Fitting a nanobody to an AlpA family phage regulatory protein

This site asks a binder to cover nonpolar patches, formed by prolines and isoleucines, while accommodating the polar and charged groups between them. Burying carbon is generally favorable, but a polar group that loses its water needs a new partner. The target is a bacterial AlpA family phage regulatory protein, and the binder is a nanobody with three variable loops, CDR1 to CDR3.

Target sequence: MIQLLRTKHVTNKLSRSKTSLYRQIQDGLIPPPVKVNGCSYWLDSEIQEIIQTEISGASIEARQKMTTRIIKNRQPSLTQAHNPKN

Starting nanobody: EVQLVESGGGLVQPGGSLRLSCAASGFTIRRGNMAWFRQAPGKEREGVSGIRSSDGKTYYADSVKGRFTISSDNAKNTVYLQMNSLRPEDTAVYYCARASVQTDEVLAEKWYYYWGKGTLVTVSS

All structures and changes in binding described here are computed, and none has been measured. Residues are numbered sequentially along each chain, without an antibody numbering scheme. Substitutions are always in the nanobody, and each variant is compared with the parent sequence, the best design up to that point.

What happens with V101->T in CDR3, where the valine rests against target T67 and I71?

Result: The substitution is predicted to destabilize the complex, and no reliable binding pose emerges. Threonine has nearly the shape of valine but trades a methyl for a hydroxyl, which probably suits this nonpolar contact less well.

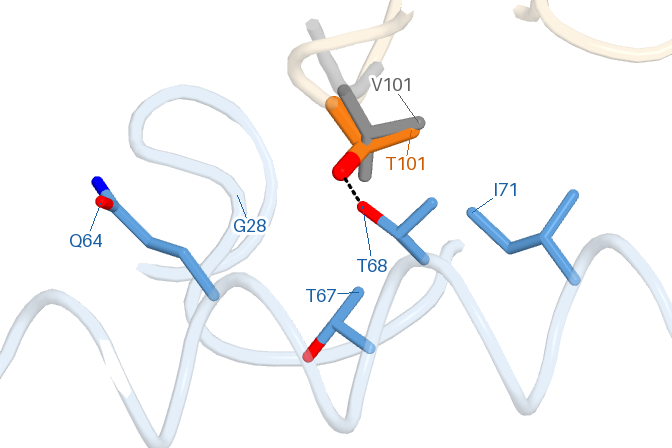
V101->T near target T67, T68 and I71, with the old side chain gray, the new one orange and target residues blue. Here and below, any dashes link polar atoms that lie close in one sampled model; a bond that most other predictions lack is treated as absent in the text.

How does Y113->W fare, given that this CDR3 tyrosine lies against target P32 and P33?

Result: The complex is predicted to be less stable, with an uncertain pose. Aromatic faces often pair well with proline rings, but the larger indole may not fit as the tyrosine does.

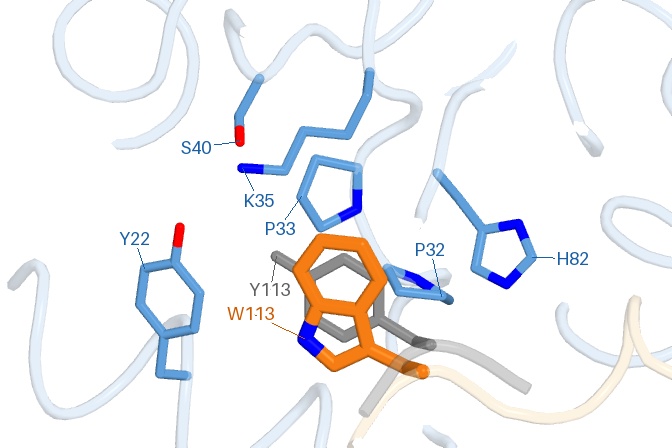
Y113->W with target Y22, P32 and P33.

S100 in CDR3 touches target P32. What does S100->F do?

Result: Phenylalanine is predicted to destabilize the complex, and the nanobody cannot be placed with confidence. A ring could in principle cover the proline, but there may be too little room where the serine sits.

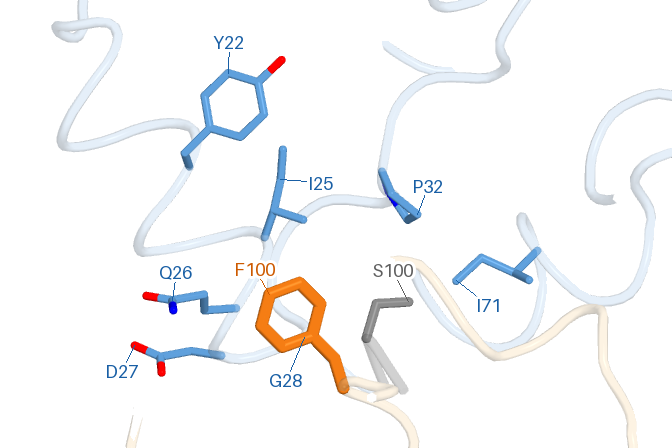
S100->F laid onto the parent's pose, with target I25, Q26 and P32.

What about V101->L, which lengthens the side chain that meets target T67 and I71?

Result: A large destabilization is predicted, with no dependable pose. Leucine is hydrophobic too, so shape is the likely problem. Together with the threonine variant, this suggests a need for a side chain both compact and nonpolar.

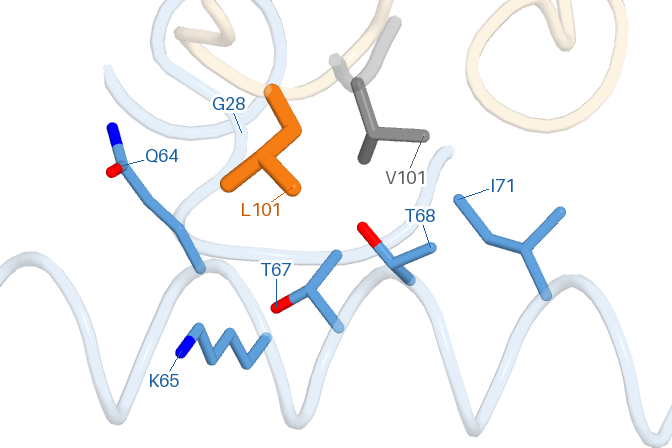
V101->L with target T67, T68 and I71.

What follows from S100->Y, which puts a phenol in place of the serine beside target P32?

Result: This variant is predicted to destabilize the complex and leaves the pose unresolved. Keeping a hydroxyl does not rescue the ring, which again points to bulk as the difficulty.

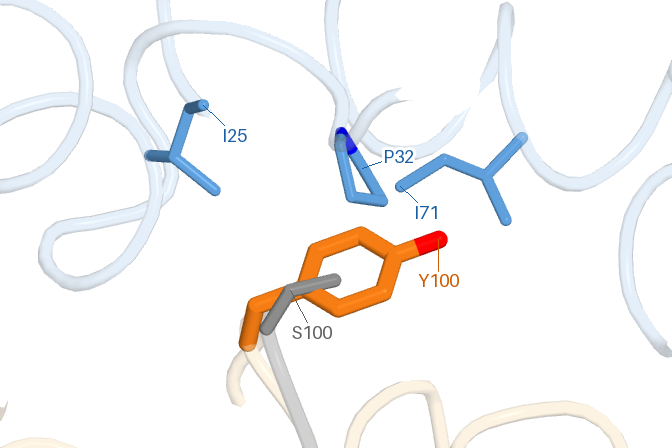
S100->Y with target I25, P32 and I71.

Y114 in CDR3 leans on target Q26. What is the effect of removing its hydroxyl with Y114->F?

Result: Predicted stability is essentially unchanged, and the parent sequence stays. The phenylalanine still meets Q26 and also reaches target I25, so the hydroxyl appears dispensable.

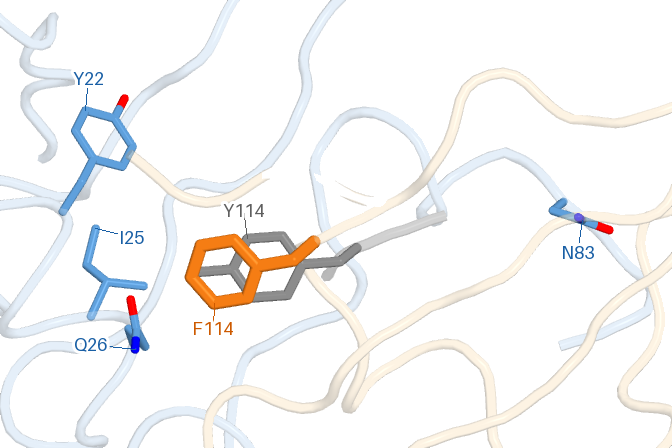
Y114->F with target Y22, I25 and Q26.

How does the complex respond to Y113->R, which replaces the ring on target P32 and P33 with a charged chain?

Result: Arginine is predicted to destabilize it strongly, and no trustworthy pose is found. The prolines offer no partner for a positive charge, and a flexible chain probably covers them poorly.

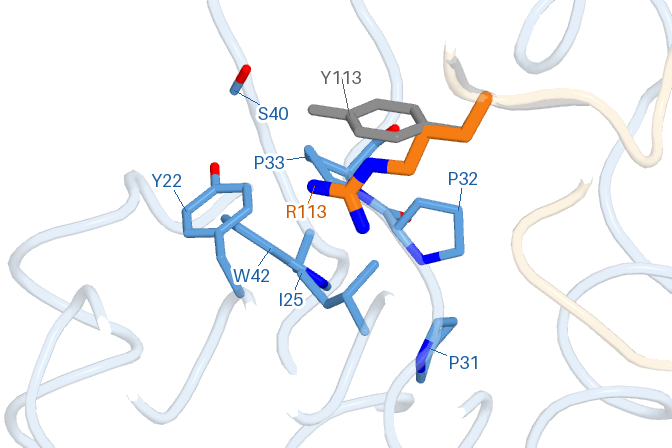
Y113->R laid onto the parent's pose, with target Y22, P32 and P33.

What does Y114->H do to the ring that contacts target Q26?

Result: The prediction is a destabilized complex whose arrangement is unclear. Since phenylalanine is tolerated, the smaller and more polar imidazole may simply make a poorer packing surface.

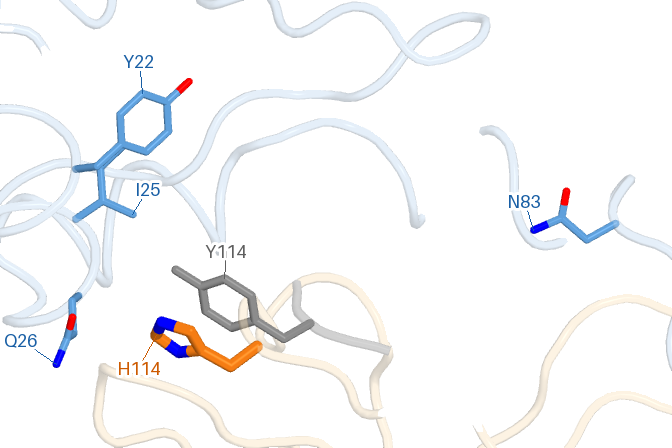
Y114->H with target Y22, I25 and Q26.

R31 in CDR1 forms a salt bridge with target D27. What happens with R31->N?

Result: Asparagine is predicted to destabilize the complex, with no well-defined pose. A short, neutral amide cannot make the salt bridge, although this variant alone does not show that the lost bridge is the cause.

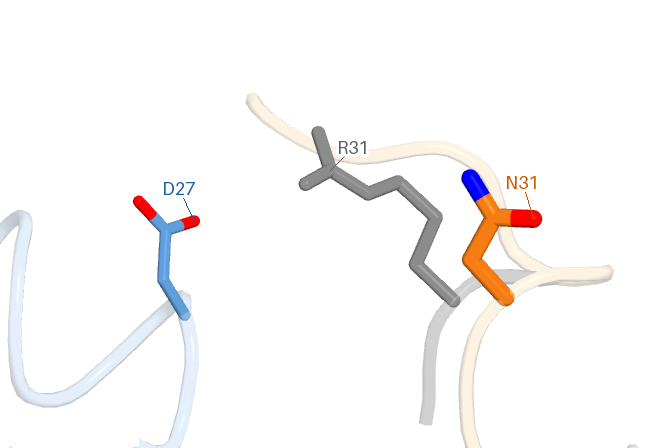
R31->N with target D27.

How does R31->T, at that same salt bridge to target D27, compare with the parent sequence?

Result: It is predicted to leave stability about the same and is not carried forward. The threonine makes no persistent contact with the target. The bridge therefore seems unnecessary, and the contacts do not explain why asparagine fares worse.

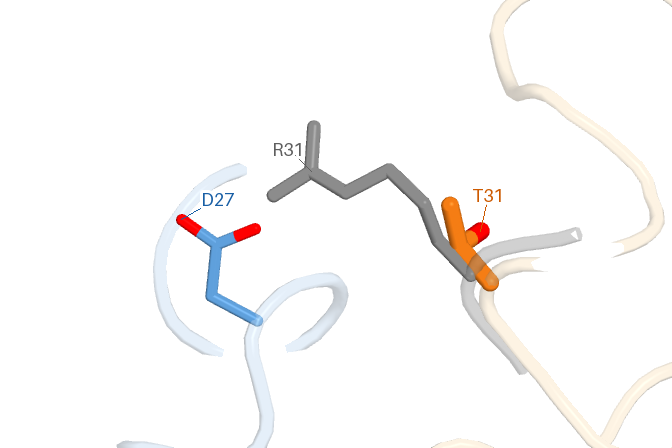
R31->T with target D27.

K110 in CDR3 lies along target K72 and hydrogen bonds to its backbone. What does K110->N do?

Result: Destabilization is predicted, and the pose becomes doubtful. Asparagine may be too short to reach that backbone while still bringing a polar group that needs a partner.

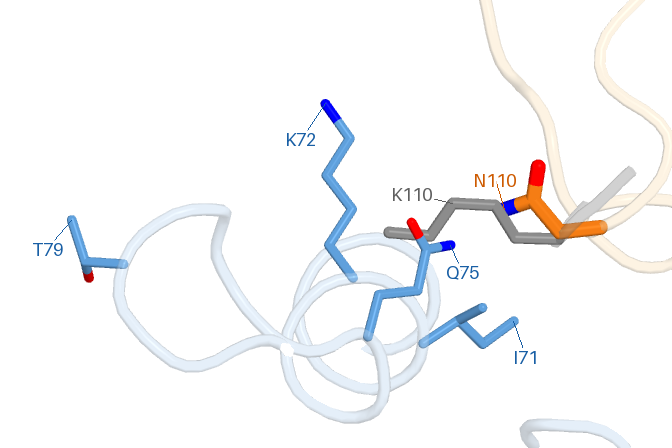
K110->N with target I71, K72 and Q75.

What happens when Y113->M sets a flexible thioether where the tyrosine covers target P32 and P33?

Result: The complex is predicted to be greatly destabilized, without a credible pose. Hydrophobicity alone seems insufficient. Both nonaromatic replacements fare worse than tryptophan, suggesting that the prolines favor a flat ring.

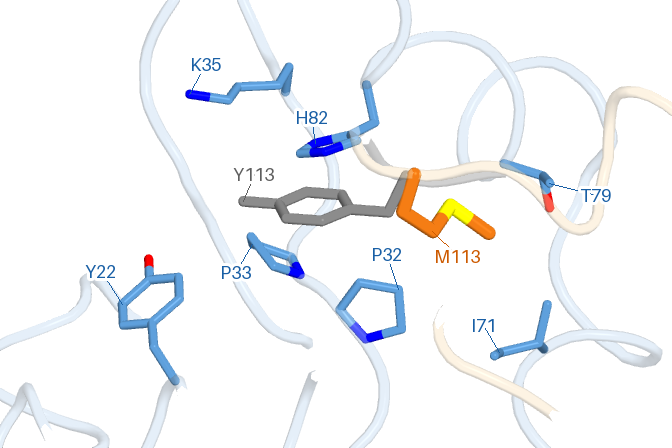
Y113->M with target Y22, P32 and P33.

W111 in CDR3 sits against target T68, I71 and K72. How does W111->F fare?

Result: It is predicted to stabilize the complex and becomes the parent sequence. The phenylalanine keeps I71 and K72 while giving up T68, and nanobody E105 gains a salt bridge with target K72. The smaller ring may let the loop settle so that these charges meet.

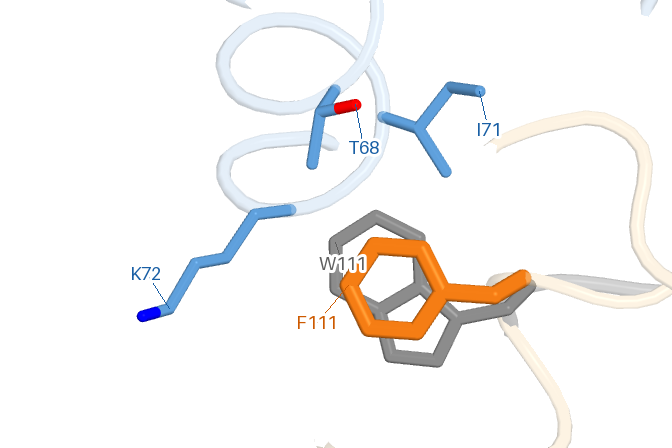
W111->F with target T68, I71 and K72.

N33 in CDR1 has no lasting contact with the target. What is the effect of N33->A?

Result: Alanine is predicted to stabilize the complex and joins F111 in the parent sequence. It does not touch the target either, but nanobody S100 exchanges its contact with target P32 for a hydrogen bond to the Q26 backbone, and nanobody K110 now meets target I71. The effect is probably indirect, through a shift in CDR3.

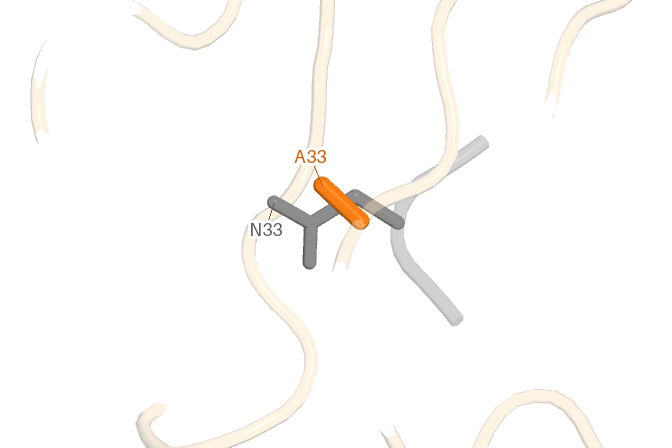
N33->A, with no target residue close enough to be drawn.

In this parent sequence, R31 touches and hydrogen bonds to target Q64 instead of pairing with D27. What does R31->T do here?

Result: Stabilization is predicted, and T31 is carried forward with A33 and F111. The threonine again makes no regular target contact, while nanobody V101 gains target G28 and loses I71. Removing the long arginine may let the loops reseat. The same substitution was neutral earlier, so its value appears to depend on the surrounding sequence.

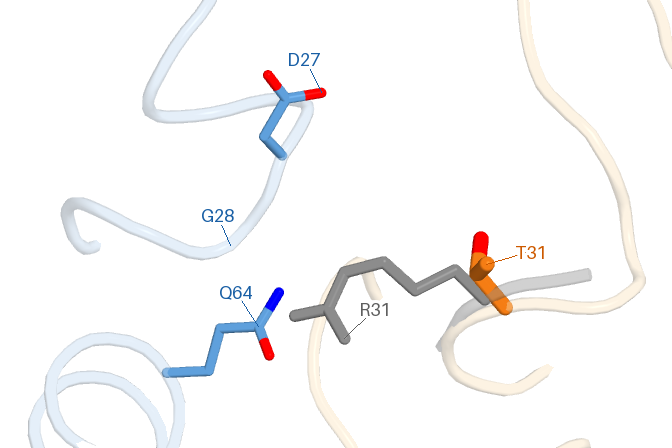
R31->T with target D27, G28 and Q64.

Y113 still rests on target P32 and P33. How does Y113->R fare in the current background?

Result: Once more it is predicted to destabilize the complex severely, with no settled pose. The changes elsewhere do not seem to relieve the need for a ring on these prolines.

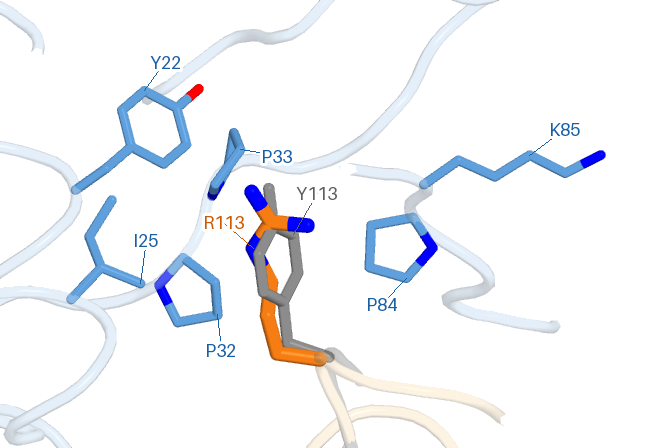
Y113->R laid onto the parent's pose, with target Y22, P32 and P33.

K110 now contacts target I71 and hydrogen bonds to the backbone of K72 and R74. What follows from K110->A?

Result: Little change in stability is predicted, so lysine stays. The alanine touches target Q75, and nanobody E105 gains a hydrogen bond to Q75, perhaps offsetting the lost bonds. Lysine is thus not essential here. Asparagine was tried in a different parent, so either its chemistry or the background could explain its poorer showing.

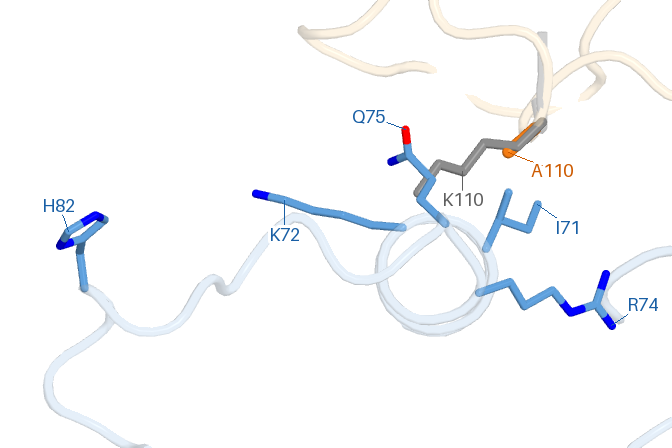
K110->A with target I71, K72, R74 and Q75.

What does T28->S do in CDR1, where the threonine has no consistent target contact?

Result: The predicted effect is neutral, and the parent sequence is retained. Serine also makes no steady contact, so the missing methyl probably matters little.

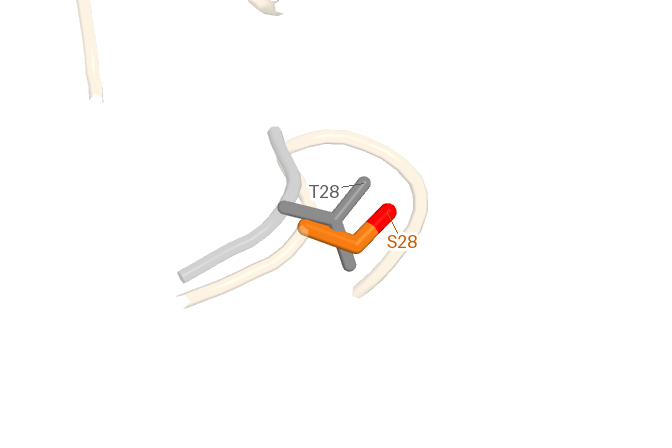
T28->S, with no target residue near enough to be shown.

S100 now hydrogen bonds to the backbone of target Q26. What happens with S100->D?

Result: Aspartate is predicted to destabilize the complex sharply, and no convincing pose remains. A carboxylate cannot donate a hydrogen bond to a backbone carbonyl, and nearby target D27 may repel it. Charge, like bulk, seems unwelcome here.

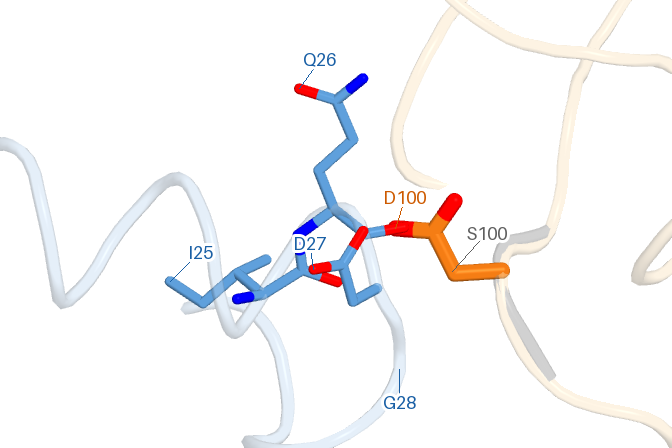
S100->D laid onto the parent's pose, with target Q26, D27 and G28.

The best design overall carries R31->T/N33->A/W111->F. It is predicted to form a much more stable complex than the starting nanobody, although confidence in its modelled interface is only moderate.

Final nanobody: EVQLVESGGGLVQPGGSLRLSCAASGFTIRTGAMAWFRQAPGKEREGVSGIRSSDGKTYYADSVKGRFTISSDNAKNTVYLQMNSLRPEDTAVYYCARASVQTDEVLAEKFYYYWGKGTLVTVSS

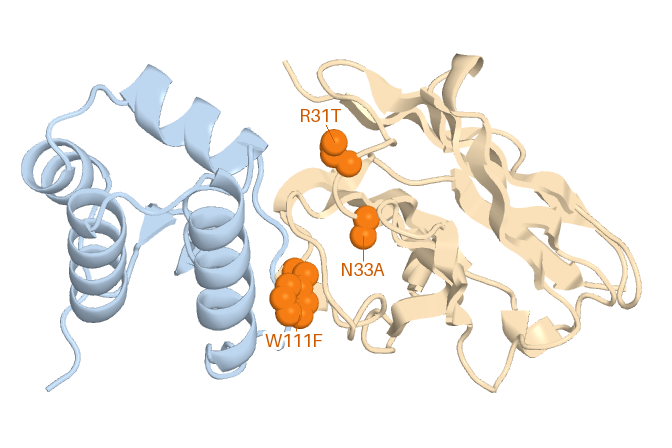
The whole final complex, with the target pale blue, the nanobody pale orange and the side chains that differ from the start as orange spheres.

The predictions favor an interface carried mainly by CDR3. Y113 covers target P32 and P33, and tyrosine outperforms every replacement tried. Position 101 favors a compact, nonpolar valine against target G28, T67 and T68. Position 100 favors a small, neutral serine that hydrogen bonds to the target Q26 backbone. At 111, phenylalanine is preferred to tryptophan and, in the final model, meets target T68, I71 and K72, with nanobody E105 forming a salt bridge to K72. Nanobody V2 and the backbones of G26 and Q102 add contacts with target Q26 and T68, though these positions are untested.

In CDR1, the predictions favor alanine at 33 and, alongside A33 and F111, threonine at 31, although neither holds the target directly. They tolerate phenylalanine at 114, alanine at 110 and serine at 28. They argue against rings or a negative charge at 100, a longer or more polar residue at 101, and a larger ring or flexible chain at 113, as well as histidine at 114 and asparagine at 31 or 110 in the starting background. Overall, they favor keeping the close fit at 100, 101 and 113 while trimming selected side chains nearby.